Mutating a nanobody against a DUF3301 protein

The target is a DUF3301 domain-containing protein from Eubacteriales. The modelled site spans several strands and nearby loops, including the C-terminal tail.

Target sequence: MEWLGLVALMLLLLHAAYPGRVRRLEAQVRRLQRAQQGEADMARLIQELVGRACELSVEDAYQLTGRPTLACTVLDADDEWVKVRYADRKGRTAVKLLRIEKIGEVTLPDAPAGGA

Starting nanobody: QVQLVESGGGLVQAGGSLRLSCAASGRTDSIKGMGWFRQAPGKEREFVAAISLSSGNTYYADSVKGRFTISRDNAKNTVYLQMNSLKPEDTAVYYCAAAIVADVRLTDENEYFYWGQGTQVTVSS

In silico complex, binder last:
Amino acid sequence: MEWLGLVALMLLLLHAAYPGRVRRLEAQVRRLQRAQQGEADMARLIQELVGRACELSVEDAYQLTGRPTLACTVLDADDEWVKVRYADRKGRTAVKLLRIEKIGEVTLPDAPAGGA
Amino acid sequence: QVQLVESGGGLVQAGGSLRLSCAASGRTDSIKGMGWFRQAPGKEREFVAAISLSSGNTYYADSVKGRFTISRDNAKNTVYLQMNSLKPEDTAVYYCAAAIVADVRLTDENEYFYWGQGTQVTVSS
């Protein structure tokens, strides 16, 4: 009878510890999935801008253009990289590949008002 | 942020003239070129005229060359489109647009970042 109480207590302790470890792992998996999904969403949005002008928030915008954002035309993009055309500090056309993960914000071009 | 406001549209008889204006406000130091596009009902938007604010070079669609003149007010961020010898096929909504990237093909609408609301021009026969 008394060894059954010890076994029951040990089973209760195992059940209490096991769900906590599973919850931590599930939380870690969800965090990784959200990060991957966020990068894929940004890449998809940038791919929709191919052929269009936009402004990108990148760390070296001042060095490239003399302005706080990079005014550019998107030439091509995939899941990790965007190829852009921009004017350098001297007004010359230049092309650069940027890692999408390093882009903080994308300012979209206006949608032109249209008649029907 | 830049805002573009068109004015000067209206109804005119064939052979008449109109002058469209496009006033830019806000961060106007970012503007490197300005242009005019038009869209008739049921048609694709087409290039009309553009001016580079860095070089002063002007560009015109073949359909308007010799009839339309684009110009700018150097003291203000305003461009004008003088439209002479108007024809019924010039009937459209005219849009002003601003490019923020220098040394781009100003005849390509995808190079333009800011757009106005448009102003209707109607040429009656």

All structures and binding outcomes here are computed, and none has been measured. Numbering is sequential along each chain and follows no antibody scheme. Mutations are always in the binder, and each variant is built on the template, the best design so far.

The first variant carries Lys32→Tyr in CDR1. The starting design has no reliable pose, so the lysine's contacts are unknown. The variant's affinity is estimated to be higher, and it becomes the template. Tyr32 rests against target Ala87, a small nonpolar surface that probably suits a ring better than a charged side chain.

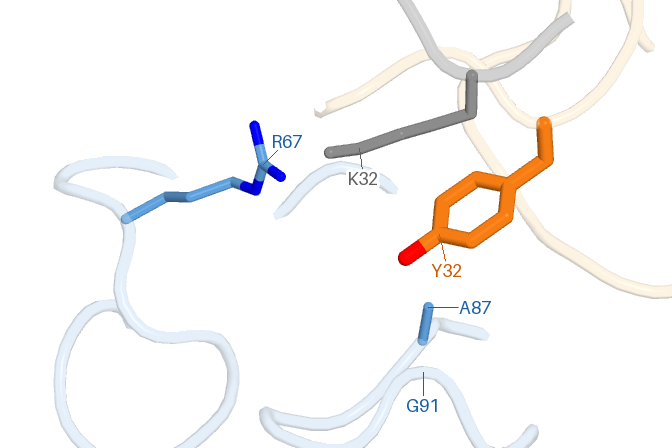
Lys32→Tyr, with the old side chain gray, the new one orange, and target Arg67, Ala87 and Gly91 blue. Each close-up shows one of several predicted models, with close polar atoms joined by dashes; only those that persist from model to model count as bonds in the text.

Val101→Leu/Tyr112→Pro alters CDR3, where the valine sits against target Cys72, Arg85 and Tyr86 and the tyrosine grazes target Ala53 and Pro109. Next to the template, this variant is predicted to bind far worse. No dependable pose emerges, possibly through crowding by leucine or backbone distortion by proline.

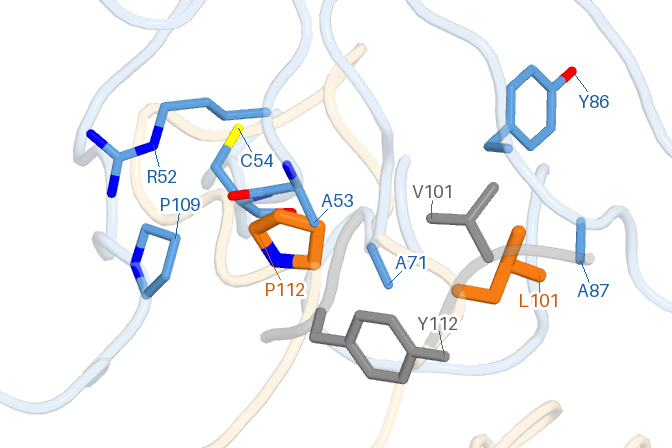
Val101→Leu/Tyr112→Pro overlaid on the template's pose, near target Ala53, Tyr86 and Pro109.

Tyr112→Pro alone replaces the same light contact with target Ala53 and Pro109. Introducing it sharply decreases predicted affinity. Proline is enough to unsettle the pose, perhaps because it restricts the backbone between binder Asn110 and Phe113, which both form main-chain hydrogen bonds with the target.

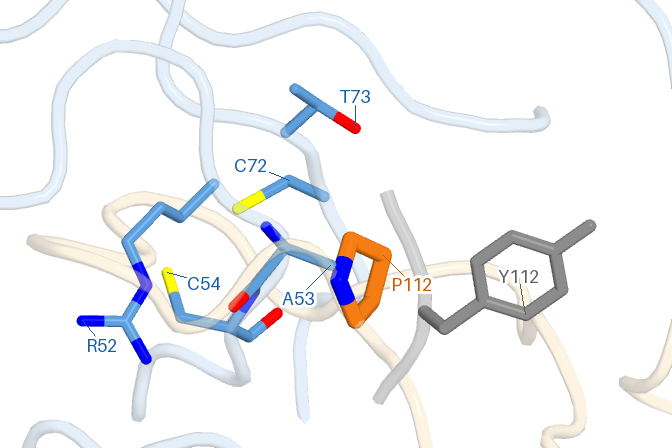
Tyr112→Pro overlaid on the template's pose, near target Arg52, Ala53 and Cys54.

Asn110→Tyr changes a CDR3 residue that lies against target Arg52 and shares a backbone hydrogen bond with target Ala53. Predicted engagement remains about steady, and the template stays. Tyrosine keeps both interactions, plausibly because a backbone bond depends little on the side chain.

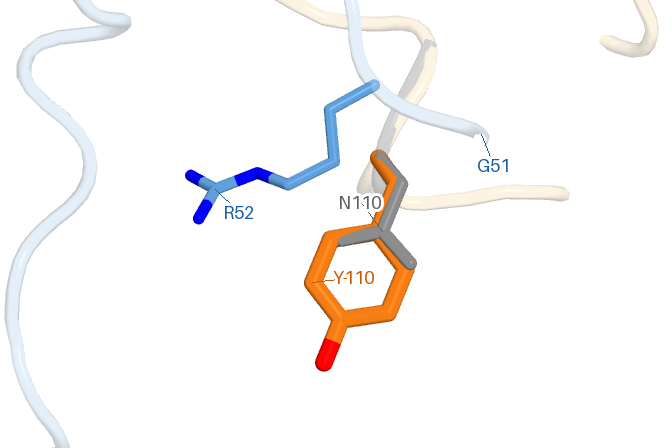
Asn110→Tyr beside target Gly51 and Arg52.

Arg27→Trp/Ile100→Leu/Tyr114→Arg spans CDR1 and CDR3. The old arginine lies near the like-charged target Arg67, the isoleucine meets target Ala71, and the tyrosine brushes target Glu55 and Asp110. Estimated affinity is higher, and all three mutations carry forward. Trp27 contacts target Pro68, Leu100 retains target Ala71, and Arg114 forms a salt bridge with target Asp110. Binder Tyr32, Gln39 and Arg45 gain contacts with target Gly91, Gly114 and Gly115, respectively. Better charge matching may explain the gain, though no mutation is isolated.

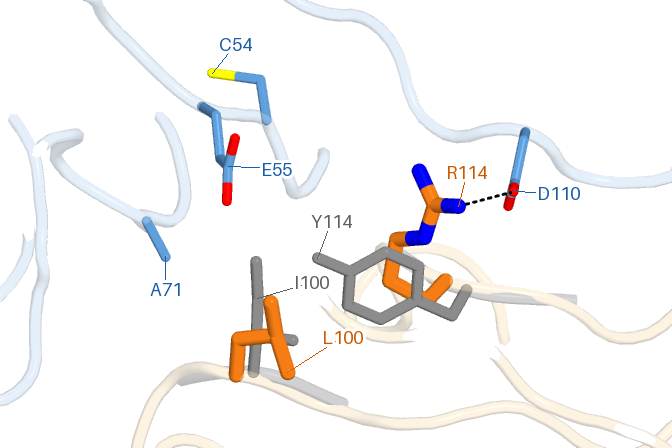
Ile100→Leu/Tyr114→Arg with target Glu55, Ala71 and Asp110.

In Tyr112→Phe/Phe113→Met, the tyrosine skims target Ala53 and Pro109. Binder Phe113 nestles against target Ala53, Cys54, Glu55, Thr107, Leu108 and Pro109, its backbone bonded to that of target Asp110. The variant is predicted to bind better and becomes the template. Both new residues keep the same partners, so the contacts do not explain the gain.

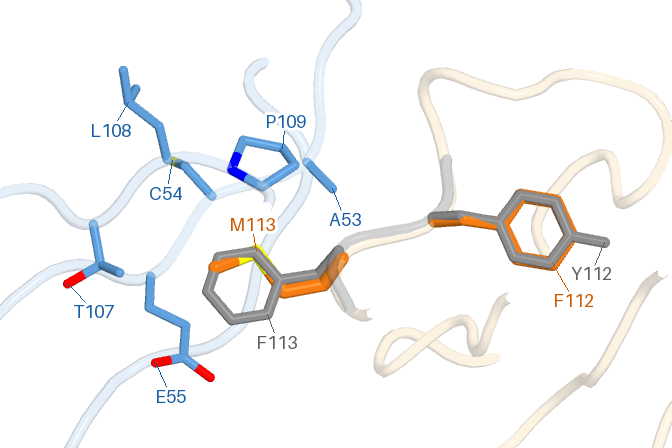
Tyr112→Phe/Phe113→Met with target Ala53, Cys54, Thr107 and Pro109.

Trp27→Arg/Tyr32→Lys/Met113→Phe restores three starting residues. The tryptophan touches target Arg67 and Pro68, the tyrosine target Ala87 and Gly91, and the methionine the patch around target Cys54 and Leu108. Introducing these reversions greatly decreases computed affinity, leaving no credible pose. Lys32 is the likeliest cause, since Arg27 and Phe113 both allow a pose in an earlier template.

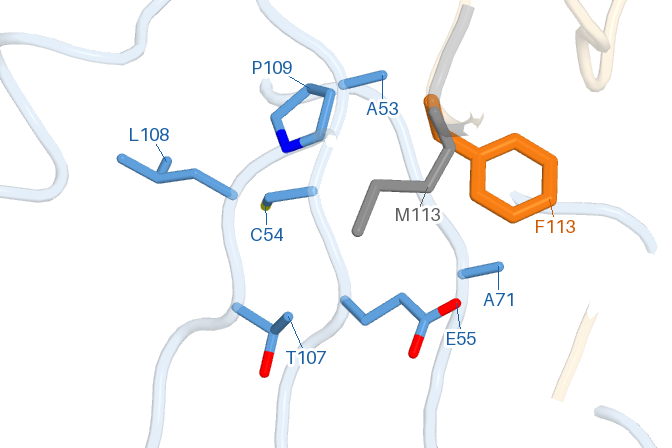
Met113→Phe among target Ala53, Glu55, Thr107 and Leu108.

Tyr32→His/Met113→Asn puts more polar residues at the contacts with target Ala87 and Gly91 and with the Cys54 patch. Modelled engagement fades sharply. The binder cannot be placed reliably, perhaps because nonpolar packing is lost at either position or both.

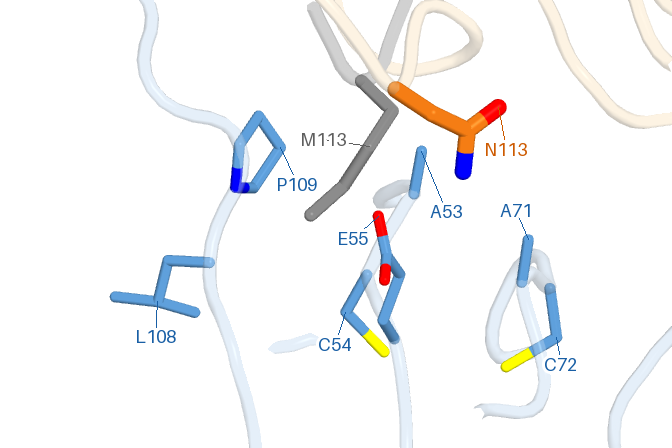
Met113→Asn near target Cys54, Leu108 and Pro109.

Asp108→Asn/Met113→Gln/Arg114→Tyr lies within CDR3. The aspartate has no lasting contact, the methionine covers the target's Cys54 patch, and the arginine only brushes target Asp110 in this template. Affinity is estimated to be far lower. No clear pose remains, and a polar amide on the patch or the lost positive charge could be responsible.

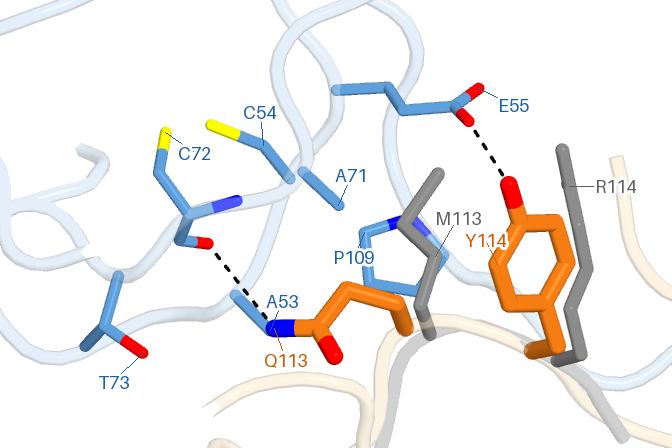
Met113→Gln/Arg114→Tyr near target Cys54, Glu55 and Pro109.

Val101→Thr swaps a methyl for a hydroxyl against target Cys72, Arg85 and Tyr86. Next to the template, the variant is expected to bind worse. Threonine retains only target Cys72, and binder Ala102 loses its backbone hydrogen bond to target Thr93. Because the two side chains are similar in shape, nonpolar character probably matters here.

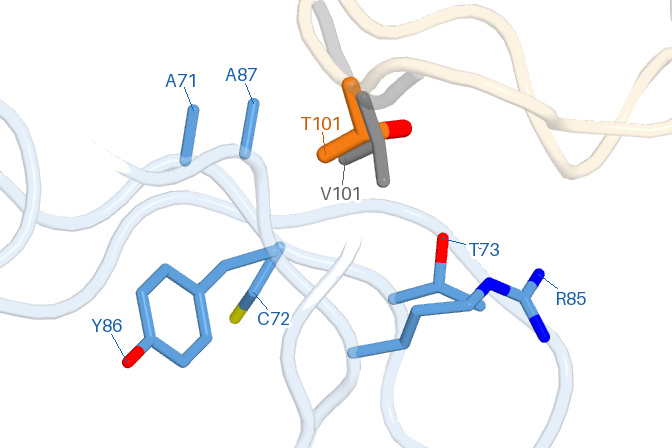
Val101→Thr with target Cys72, Arg85 and Tyr86.

Arg114→Lys changes the residue lightly touching target Asp110. Introducing it leaves predicted affinity essentially unchanged, and the template keeps arginine. Lysine grazes target Glu55 and Asp110, suggesting that either positive side chain suits this acidic edge.

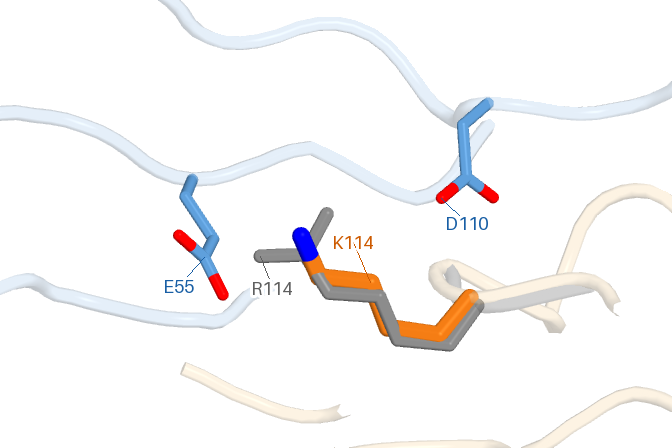
Arg114→Lys with target Glu55 and Asp110.

Leu100→Ser shortens the side chain resting on target Ala71. Predicted engagement fades. Serine scarcely reaches that alanine, and binder Gln39 loses its hydrogen bond to the backbone of target Gly114. A small polar residue probably covers this spot too thinly.

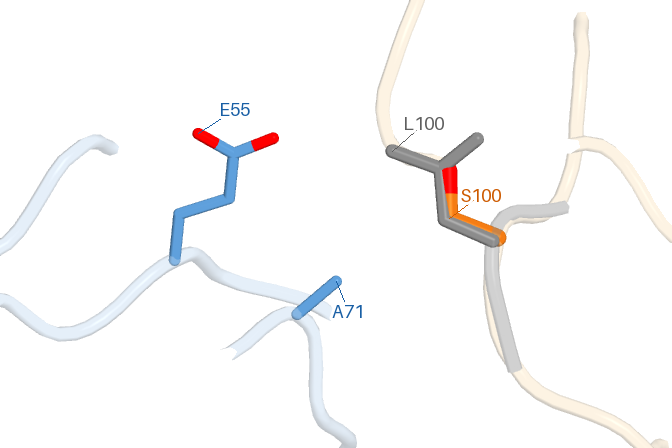
Leu100→Ser beside target Glu55 and Ala71.

Glu109→Ser/Met113→Trp/Arg114→Lys replaces the methionine on the target's Cys54 patch and two CDR3 residues that skim target Gly115 and Asp110. Estimated affinity is far below the template's, with no trustworthy pose. Since Lys114 alone is tolerated, tryptophan's bulk is a reasonable suspect, although Ser109 may contribute.

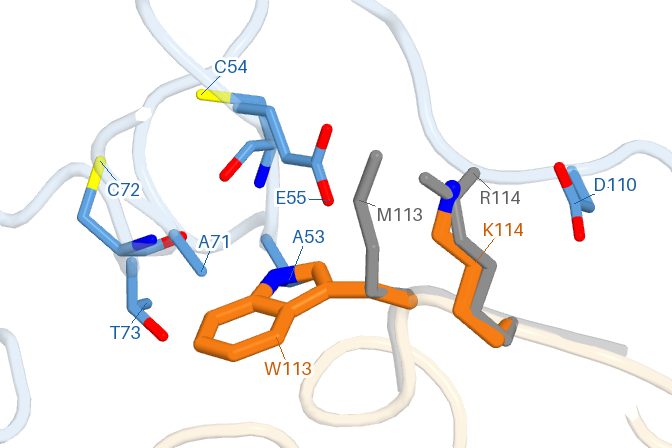
Met113→Trp/Arg114→Lys near target Cys54, Glu55 and Asp110.

Leu100→Phe/Glu111→Leu alters the contact with target Ala71 and a CDR3 hydrogen bond to target Thr73. The variant is predicted to bind worse than the template. Phe100 reaches target Glu55 as well as Ala71, and Leu111 leans on target Thr73, but binder Val101 loses target Tyr86. The larger ring may displace its neighbour, though either mutation could be responsible.

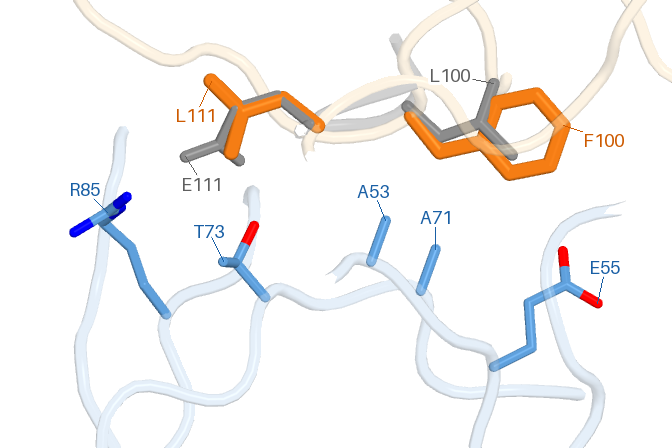
Leu100→Phe/Glu111→Leu with target Glu55, Ala71 and Thr73.

In Tyr32→Lys/Glu111→Tyr/Phe112→Tyr, the old tyrosine meets target Ala87 and Gly91, the glutamate bonds to target Thr73, and the phenylalanine grazes target Ala53 and Pro109. Introducing the set steeply decreases computed affinity. The pose becomes uncertain, as in the other Lys32 designs, which implicates lysine without clearing Tyr111.

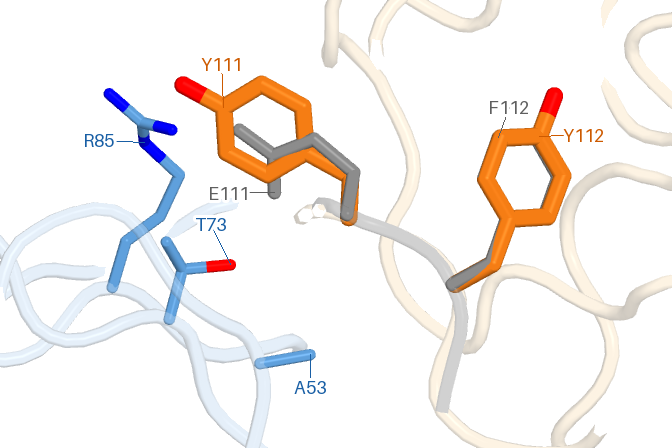
Glu111→Tyr/Phe112→Tyr overlaid on the template's pose, near target Ala53, Thr73 and Arg85.

Glu111→Met replaces the glutamate hydrogen-bonded to target Thr73. Modelled engagement intensifies, and this becomes the template. Methionine lightly touches target Gly51, Ala53 and Thr73. Binder Asp29 gains a salt bridge with target Arg67, while binder Ala102 loses its bond to target Thr93. The benefit may come from a small shift in how the nanobody sits.

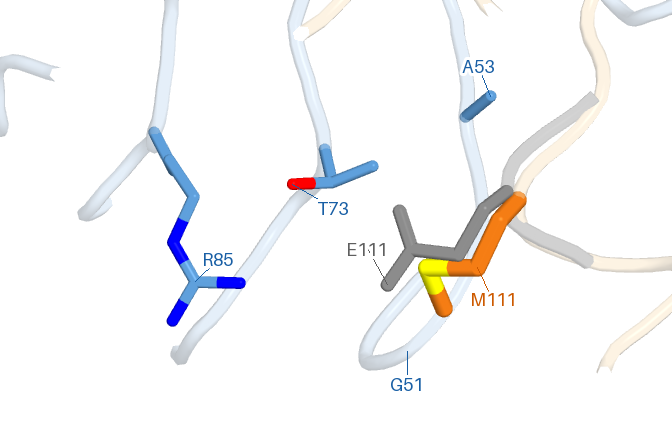
Glu111→Met with target Gly51, Ala53 and Thr73.

Tyr32→Leu puts an aliphatic side chain in place of the ring on target Ala87 and Gly91. Affinity is estimated to be much lower. Leu32 finds no stable partner, and CDR3 rearranges: Leu100 loses target Ala71, and Val101 moves there from target Arg85 and Tyr86. Binder Ala102 now meets target Ala87, and binder Asp103 pairs with target Arg85. Hydrophobicity alone seems insufficient at position 32.

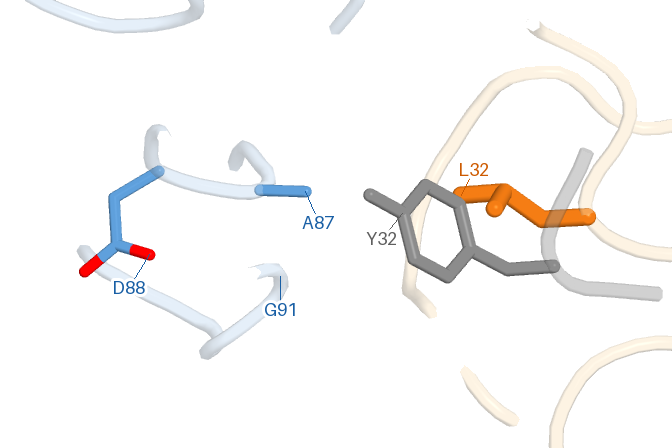
Tyr32→Leu near target Ala87, Asp88 and Gly91.

Trp27→Gly/Asp29→Gln/Asp103→Gln changes both CDR1 partners of target Arg67 and a CDR3 residue hydrogen-bonded to target Thr93. Next to the template, the variant is predicted to bind far worse. Gln103 keeps its bond, but Gly27 and Gln29 make no lasting contact. Losing the ring and salt bridge probably outweighs the new contacts of binder Ser30 with target Arg67 and binder Ala102 with target Thr93.

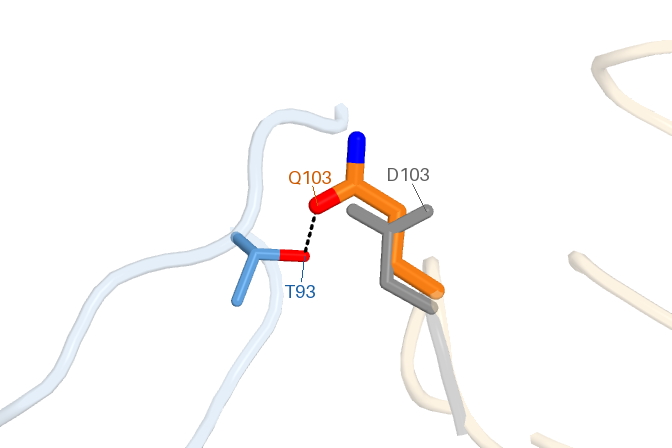
Asp103→Gln beside target Thr93.

The best design carries Arg27→Trp/Lys32→Tyr/Ile100→Leu/Glu111→Met/Tyr112→Phe/Phe113→Met/Tyr114→Arg. It is predicted to bind far better than the start, with moderate confidence in its interface.

Final sequence: QVQLVESGGGLVQAGGSLRLSCAASGWTDSIYGMGWFRQAPGKEREFVAAISLSSGNTYYADSVKGRFTISRDNAKNTVYLQMNSLKPEDTAVYYCAAALVADVRLTDENMFMRWGQGTQVTVSS

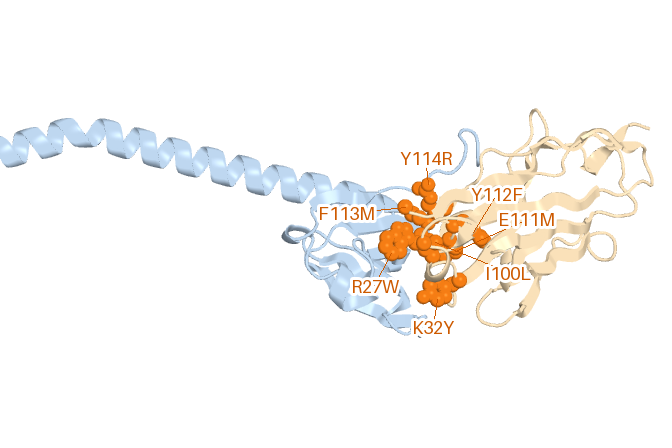
The final complex, with the target pale blue, the binder pale orange and side chains that differ from the start as orange spheres.

In CDR1, the predictions favor Tyr32 against target Ala87 and Gly91, with Trp27 and Asp29 together engaging target Arg67. In CDR3, they favor moderately sized nonpolar residues: Leu100 on target Ala71, Val101 on target Cys72, Arg85 and Tyr86, and Met113 on the patch around target Cys54 and Leu108, although position 113 is never varied alone. Methionine is preferred to glutamate at 111, and either arginine or lysine serves at 114, near target Asp110.

Backbone hydrogen bonds from binder Asn110 and Met113 to target Ala53 and Asp110 support the modelled loop, while framework Gln39, Arg45, Tyr95 and Trp115 hold the target's tail. The predictions argue against proline at binder position 112, leucine at 32, and small polar residues at 100 or 101. On weaker evidence from combined mutations, they also disfavor lysine or histidine at 32 and amides or tryptophan at 113.